User: Which surface does this small helical binder cover on the cell wall-active antibiotics response 4TMS protein YvqF from Geodermatophilaceae?

Target: MTTSRSRSAALRRLRPWLFGWFAFQAVVAVTGWLLARRRDEGDETSTSIRRAITHSGVELRPTNPELSRLRLDLAMAGGEIDLTALPLPPHGIDLTVRAMMAGLAVRVPADWRVWWRFRGVGGIGTDGSLQRTHDEHAADLRIHAVVVFGGIGVEAG

Starting binder: QGNAGWAREMARSFKKLARLKKKLKKKLKDDGVDDDDADAIALFVYQKLAFPMFLRNFLRFFRSRDDDDAAAAADDDD

The two are predicted to dock like this:
Amino acid sequence: MTTSRSRSAALRRLRPWLFGWFAFQAVVAVTGWLLARRRDEGDETSTSIRRAITHSGVELRPTNPELSRLRLDLAMAGGEIDLTALPLPPHGIDLTVRAMMAGLAVRVPADWRVWWRFRGVGGIGTDGSLQRTHDEHAADLRIHAVVVFGGIGVEAG
Amino acid sequence: QGNAGWAREMARSFKKLARLKKKLKKKLKDDGVDDDDADAIALFVYQKLAFPMFLRNFLRFFRSRDDDDAAAAADDDD
């Protein structure tokens, strides 16, 4: 008799969470579609690139030496950015990442200096050959990240 | 200093799911399913698989590095 009550109470406690999860997923899908439609900008030959990716993956290999700005919004998504086709940027590149439940891999030439500021739950990881600078103005790549559960990896090579 | 590997594996995992979603959409369309229905089913499958994959991988990586990297990630002042 008592186990029936416990099972019913547990199901009642889970039902709002399950509804909330599916509602949240619908909001994420709609928001991502709208952002991509209105704000996606540029291609791999552009000086400014913006992408909103939800429930999918993205690969970018920019080729314009004058690239200055890169913006990624990721939700339940993965991305790879390969900057190794670029020469040393004269004024640096600003990478802005806003991510939720996402992973982002960034590859840079080994002689680039990288600076970052990370806010949220997760982290930025690097390999041991990467040149990190603590001076934002000296950086060839500047990363501003706001992440709710996720990670960014920056690799040389 | 292995955190780059963790993020790379996560990004690859999402790319695999995106490929699965695309493949499923194509199969459904080849079987005569309407384009809108095929898109919705493929998205649902992606969402169903992505959350447990992400949760499992995030908790594993977070635990394995939490002594050093979690403290570093929490301290974002310069």

Advisor: It covers a row of glycine-rich strands, their connecting loops and part of a neighbouring helix. The binder's first helix lies across the strands, while its second meets the loops and the target helix. All structures and binding effects here are computed, so they may be mistaken.

User: What does Arg8Lys do in the binder's first helix?

Advisor: Predicted binding is essentially unchanged. Lysine keeps arginine's salt bridge to target Glu155, and its nonpolar contact shifts from that residue to Ala105. Either positive side chain seems to serve, and Arg8 stays.

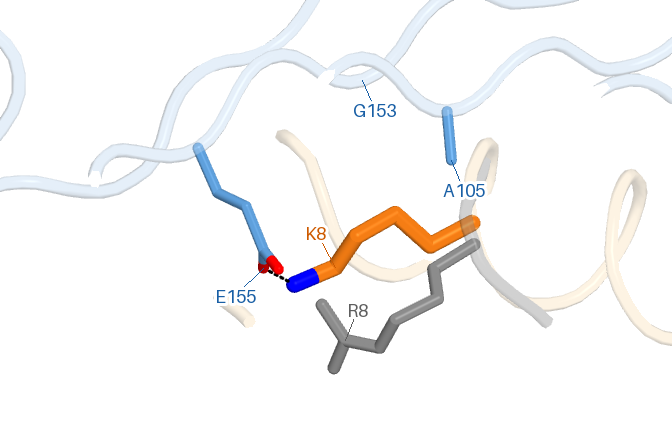
Arg8Lys near target Ala105 and Glu155, with the old side chain gray, the new one orange and target residues blue. Each close-up shows one of several predicted models, with close polar atoms joined by dashes; the text goes by what most predictions agree on, which may be fewer bonds.

User: What about Lys21Arg with Ala70Gly?

Advisor: This mutant is predicted to bind better and becomes the best design so far. Arginine, in the first helix, keeps lysine's hydrogen bond to the backbone of target His55. Position 70, in the third helix, has no lasting target contact either way, and binder Asn3 loses its contact with Gly125. These contacts do not explain the gain.

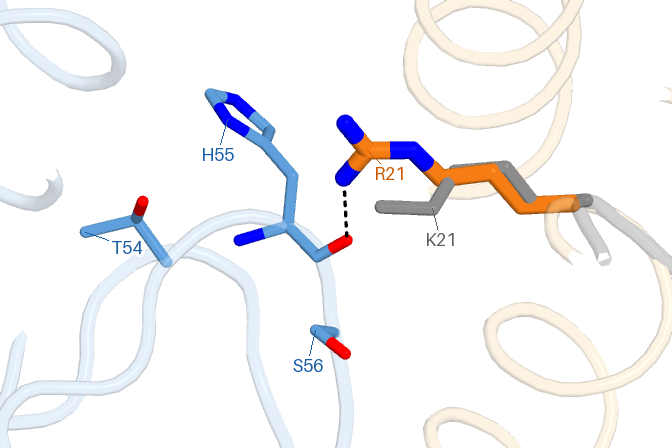
Lys21Arg beside target Thr54, His55 and Ser56.

User: And Lys15Leu, also in the first helix?

Advisor: The modelled interaction gets stronger, so Leu15 is carried forward. Lysine formed salt bridges with target Glu59 and Glu80; leucine lies against both and against Gly57 and Gly78. Binder Arg19 takes over the bridge to Glu59, and binder Ala11 meets Gly103. Glycines leave the strand backbone exposed, and covering it with a nonpolar side chain probably outweighs lysine's charge pairing.

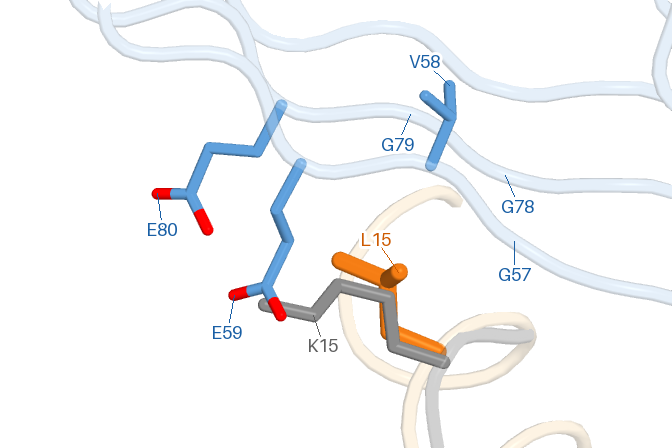
Lys15Leu among target Gly57, Glu59, Gly78 and Glu80.

User: How does Arg21Gln with Tyr46Val fare?

Advisor: It is predicted to bind much worse, so neither is kept. Glutamine hydrogen-bonds to target Ser56 instead of the His55 backbone. Tyr46, in the second helix, rested against His55 and Ser56 and hydrogen-bonded to the backbones of Ser56 and Met76, whereas valine only grazes His55. Losing tyrosine's reach and hydroxyl is the likelier cause, though the pair is not separated.

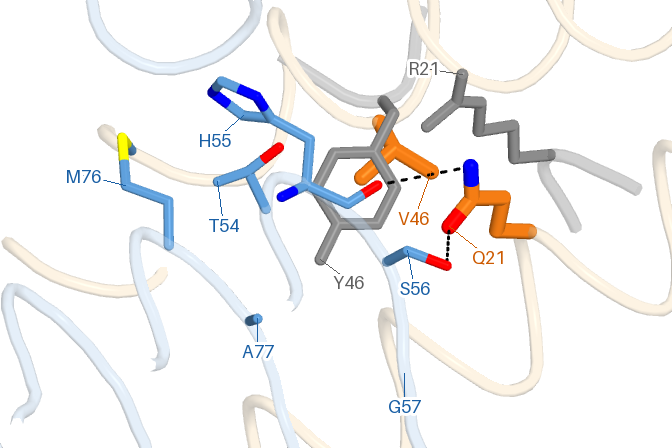
Tyr46Val and Arg21Gln near target His55, Ser56 and Met76.

User: Does Ala71Met change anything?

Advisor: Predicted binding stays about the same, and Ala71 remains. Neither side chain at this third-helix position makes sustained contact with the target.

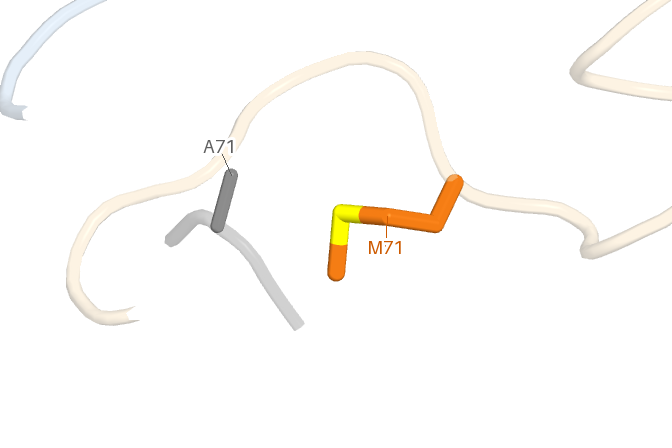
Ala71Met, with the old binder laid onto the new pose and no target residue close enough to draw.

User: What happens with Asn3Asp and Leu15Lys?

Advisor: The pair is predicted to diminish binding and is dropped. Asn3 skimmed the target strand around Ile124, and aspartate settles against Gly125. Lysine regains its bridges to Glu59 and Glu80 but leaves Gly57 and Gly78, while binder Arg19 loses its bridge. This reverses the earlier gain at position 15, making lysine the likely cause.

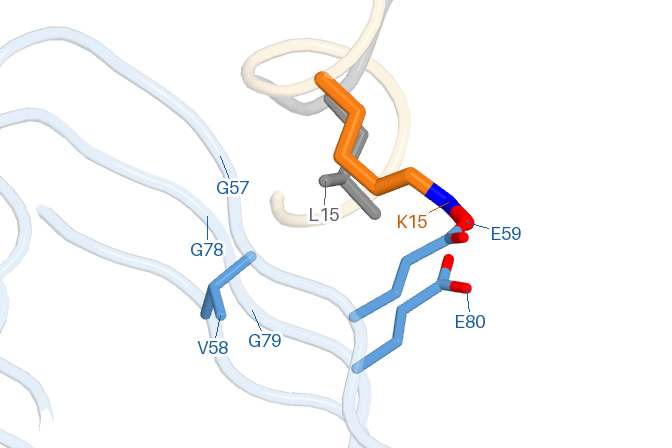
Leu15Lys near target Gly57, Glu59, Gly78 and Glu80.

User: And Phe51Ile with Phe58Tyr, in the second helix?

Advisor: There is no appreciable predicted change, so both phenylalanines stay. Isoleucine still meets target Trp21 and exchanges Met101 for Met76, while tyrosine keeps the contact with Phe149. Both sites appear to accept some variation.

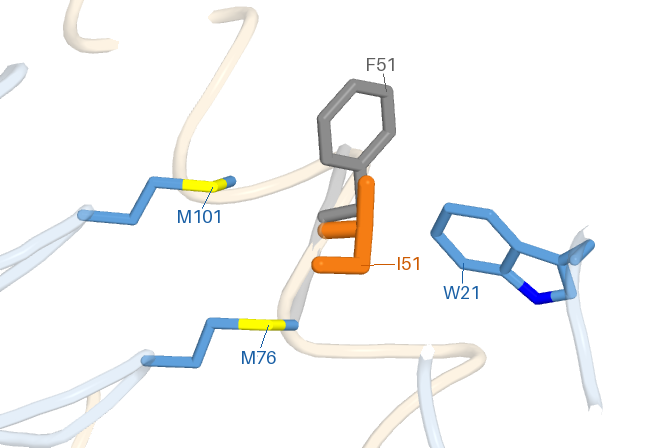
Phe51Ile beside target Trp21, Met76 and Met101.

User: What comes of Arg8Lys together with Phe14Ser?

Advisor: A large predicted loss, and the mutant is set aside. Lysine retains the bridge to target Glu155 but not the contact with Ala105. Phe14, in the first helix, spanned target Met76, Ala77, Gly78, Met101 and Ala102; serine merely brushes Ala77 and Gly78. Since Arg8Lys alone was neutral in the starting design, emptying this nonpolar hollow probably does the damage.

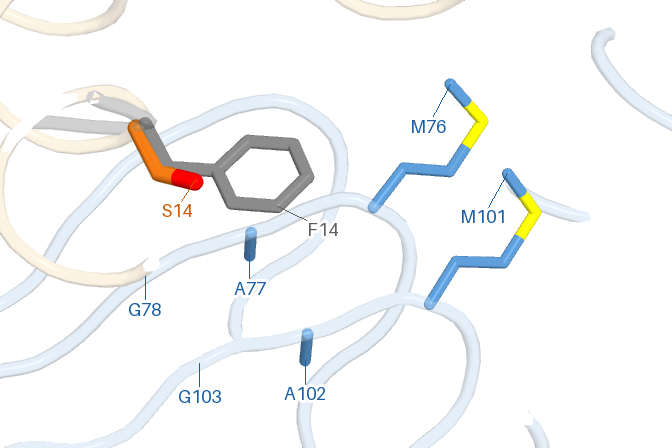
Phe14Ser amid target Met76, Ala77, Gly78, Met101 and Ala102.

User: What about Phe54Tyr in the second helix?

Advisor: Predicted binding is sharply reduced, so Phe54 stays. Phenylalanine touched target Met101 and Phe149, and tyrosine keeps only Met101. The sole addition is a hydroxyl, which may be hard to fit or to satisfy with a hydrogen bond in this greasy spot.

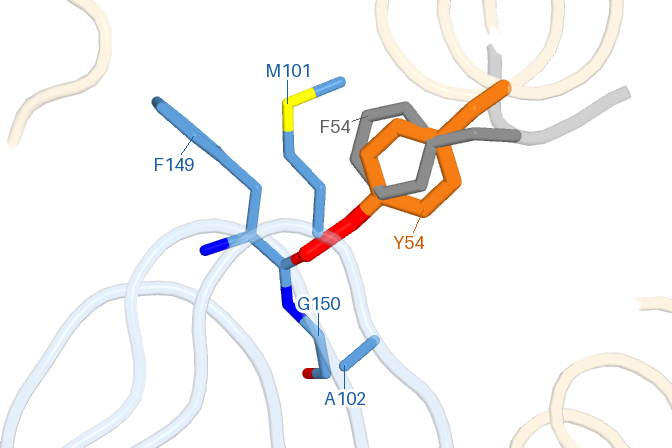
Phe54Tyr near target Met101 and Phe149.

User: How do Leu15Val and Tyr46Met do?

Advisor: The modelled interaction gets far weaker, and neither is retained. The shorter valine touches target Glu59 and Glu80 but misses Gly57 and Gly78. Methionine only skims His55 and cannot make tyrosine's backbone hydrogen bonds. Binder Phe14 also loses Met101 and Ala102, so the loss may have several sources.

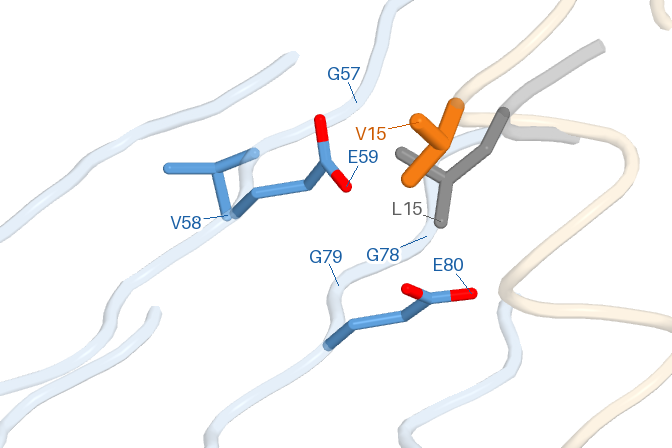
Leu15Val near target Gly57, Glu59, Gly78 and Glu80.

User: And Ala50Lys, in the second helix?

Advisor: It is predicted to bind far worse, so alanine remains. Ala50 lightly touched target Met76. Lysine presses against Met76 and His55 and hydrogen-bonds to Gln25, but binder Phe51 loses Trp21. Despite its added contacts, a long charged side chain probably crowds this spot.

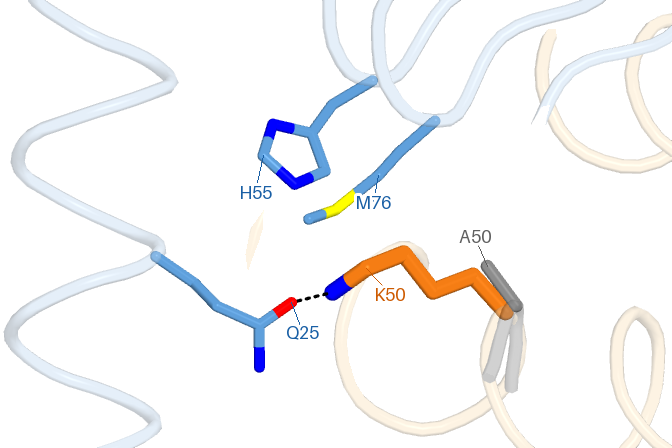
Ala50Lys among target Gln25, His55 and Met76.

User: What does Phe14Trp with Phe58Leu give?

Advisor: A predicted loss, so both are discarded. Tryptophan keeps phenylalanine's partners and adds a hydrogen bond to the backbone of target Met101, while leucine still touches Phe149. However, binder Phe51 loses Met101 and binder Arg8 loses Ala105. The larger ring may disturb the fit, though leucine could also contribute.

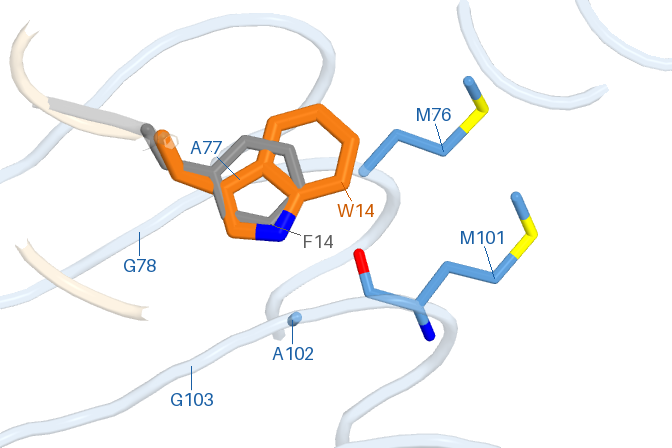
Phe14Trp near target Met76, Gly78, Met101 and Ala102.

User: How about Asn3Arg with Gln47Pro?

Advisor: This mutant is predicted to diminish binding greatly and is not kept. Arginine, like asparagine, makes only glancing contact. Proline stays against target Gln25 and His55 but lacks glutamine's hydrogen bond to His55, and binder Tyr46 loses its bond to Ser56. Proline has no backbone NH and may distort the second helix here.

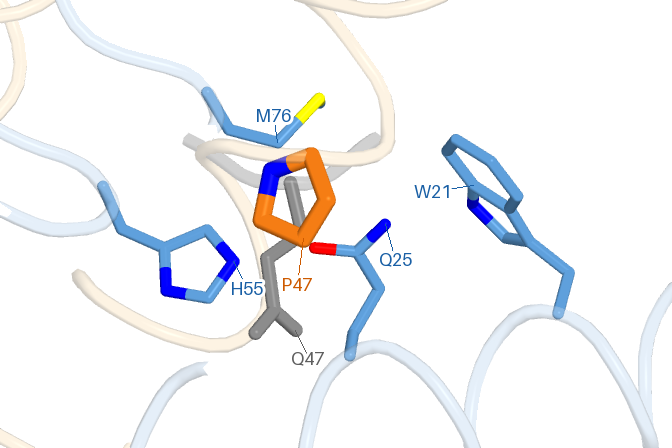
Gln47Pro beside target Gln25 and His55.

User: And Asn3Asp with Met10Phe?

Advisor: Predicted binding is about level, leaving the best design so far in place. Aspartate only brushes target Ile124 and Gly125. Phenylalanine keeps methionine's contact with Gly103 and adds Ala102, while binder Arg12 comes near the like-charged target Arg107. Position 10 seems to have room for a ring, without evident benefit.

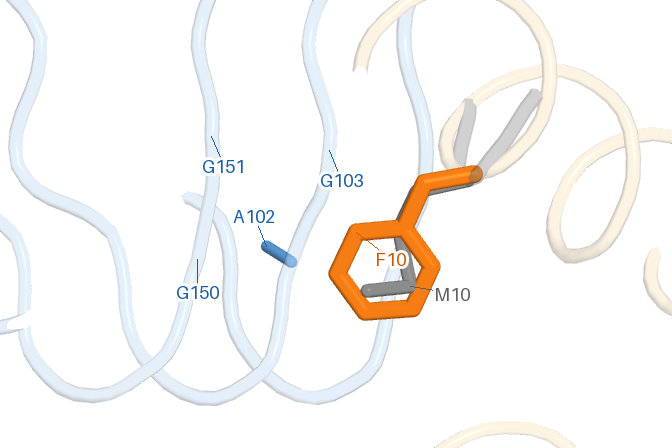
Met10Phe near target Ala102 and Gly103.

User: What does Phe51Glu do?

Advisor: Predicted binding hardly changes, and Phe51 stays. Glutamate gives up target Met101 but still lies against Trp21 and now hydrogen-bonds to it. That bond may offset the lost nonpolar contact.

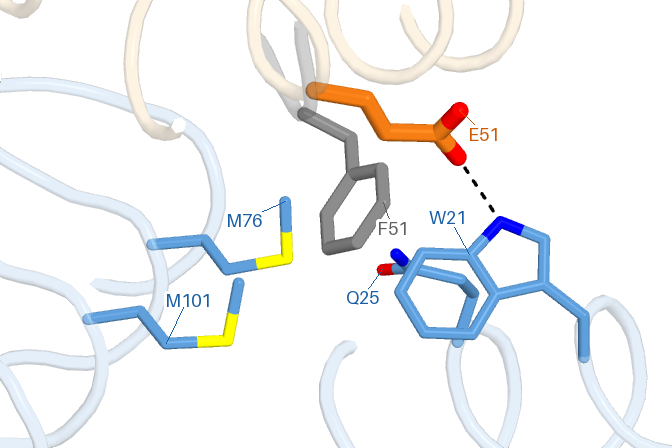
Phe51Glu near target Trp21 and Met101.

User: What about Ala11Val with Leu15Lys?

Advisor: The mutant is predicted to bind worse and is dropped. Valine, in the first helix, adds target Ala105 to alanine's contacts with Gly103 and Leu104, while binder Arg8 loses Ala105. Lysine again trades coverage of Gly57 and Gly78 for salt bridges, and binder Arg19 loses Glu59. Lysine could account for the loss, so valine's effect is unclear.

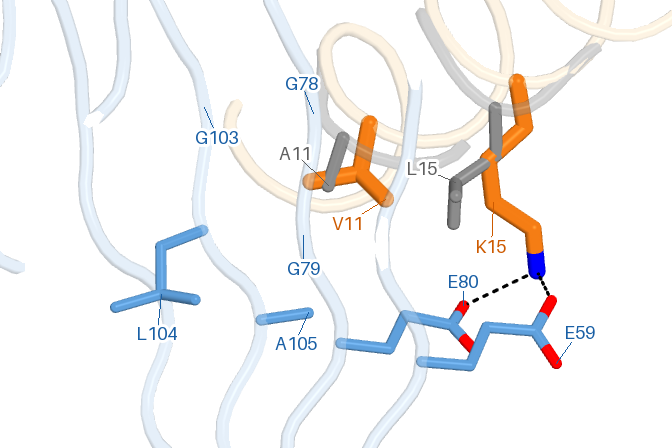
Ala11Val and Leu15Lys near target Glu59, Glu80, Gly103 and Ala105.

User: How does Phe58Met with Asp75Ala turn out?

Advisor: It is predicted to boost binding and becomes the best design so far. Methionine keeps the contact with target Phe149, which binder Phe62 now also reaches. Asp75, in the third helix, grazed target Phe118 and Arg119, while alanine makes no lasting contact. Flexible methionine may make room for Phe62, but neither substitution can be credited alone.

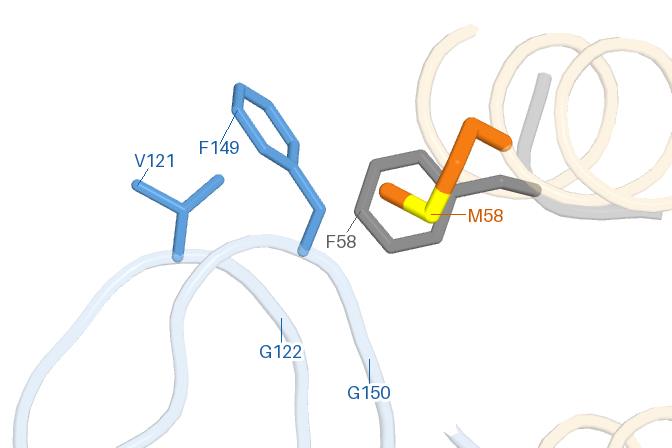
Phe58Met near target Val121, Gly122 and Phe149.

User: And Ala11Met with Phe54Met?

Advisor: Predicted binding is greatly reduced, so neither is kept. Met11 adds target Ala105 to alanine's contacts, and Met54 adds Trp21 while retaining Met101 and Phe149. Yet binder Arg8 loses Ala105, Leu15 loses Glu59, and Arg12 loses a salt bridge to Glu80. Bulk at position 11 may lift the helix off the strands, and methionine may fill position 54 less well than a ring.

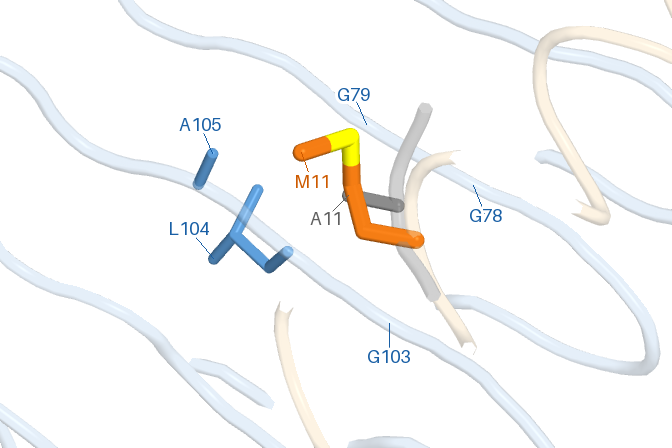
Ala11Met near target Gly103, Leu104 and Ala105.

User: Which design is best overall?

Advisor: The one carrying Lys15Leu, Lys21Arg, Phe58Met, Ala70Gly and Asp75Ala. It is predicted to bind much better than the starting design, with a confidently modelled interface.

Final binder: QGNAGWAREMARSFLKLARLRKKLKKKLKDDGVDDDDADAIALFVYQKLAFPMFLRNMLRFFRSRDDDDGAAAAADDD

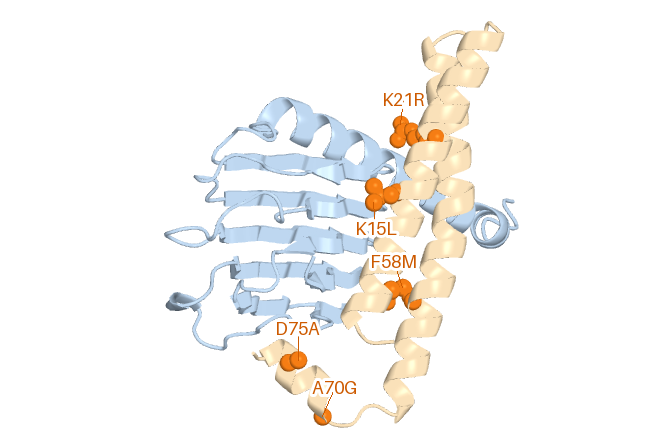
The final complex, with the target pale blue, the binder pale orange and side chains that differ from the start as orange spheres.

User: What does this target want from a binder?

Advisor: The predictions favor close nonpolar coverage of its glycine-rich strands and nearby loops: binder Phe14 between target Met76 and Met101, Leu15 over Gly57 and Gly78, and Phe54 against Met101 and Phe149. They also favor Tyr46, which hydrogen-bonds to loop backbone, and small residues at 50 and probably 11, although the evidence for 11, 14 and 46 comes from paired substitutions.

Around this core, binder Arg8, Arg12 and Arg19 pair with target Glu155, Glu80 and Glu59, while Arg21 and Gln47 hydrogen-bond to His55. Binder positions 10, 51 and 58 appear more tolerant.

The predictions argue against lysine at 15 or 50, tyrosine at 54 and, less directly, serine or tryptophan at 14, proline at 47 and replacing Tyr46 with valine or methionine. On this surface, an extra hydrogen bond or salt bridge does not seem to repay a poorer fit.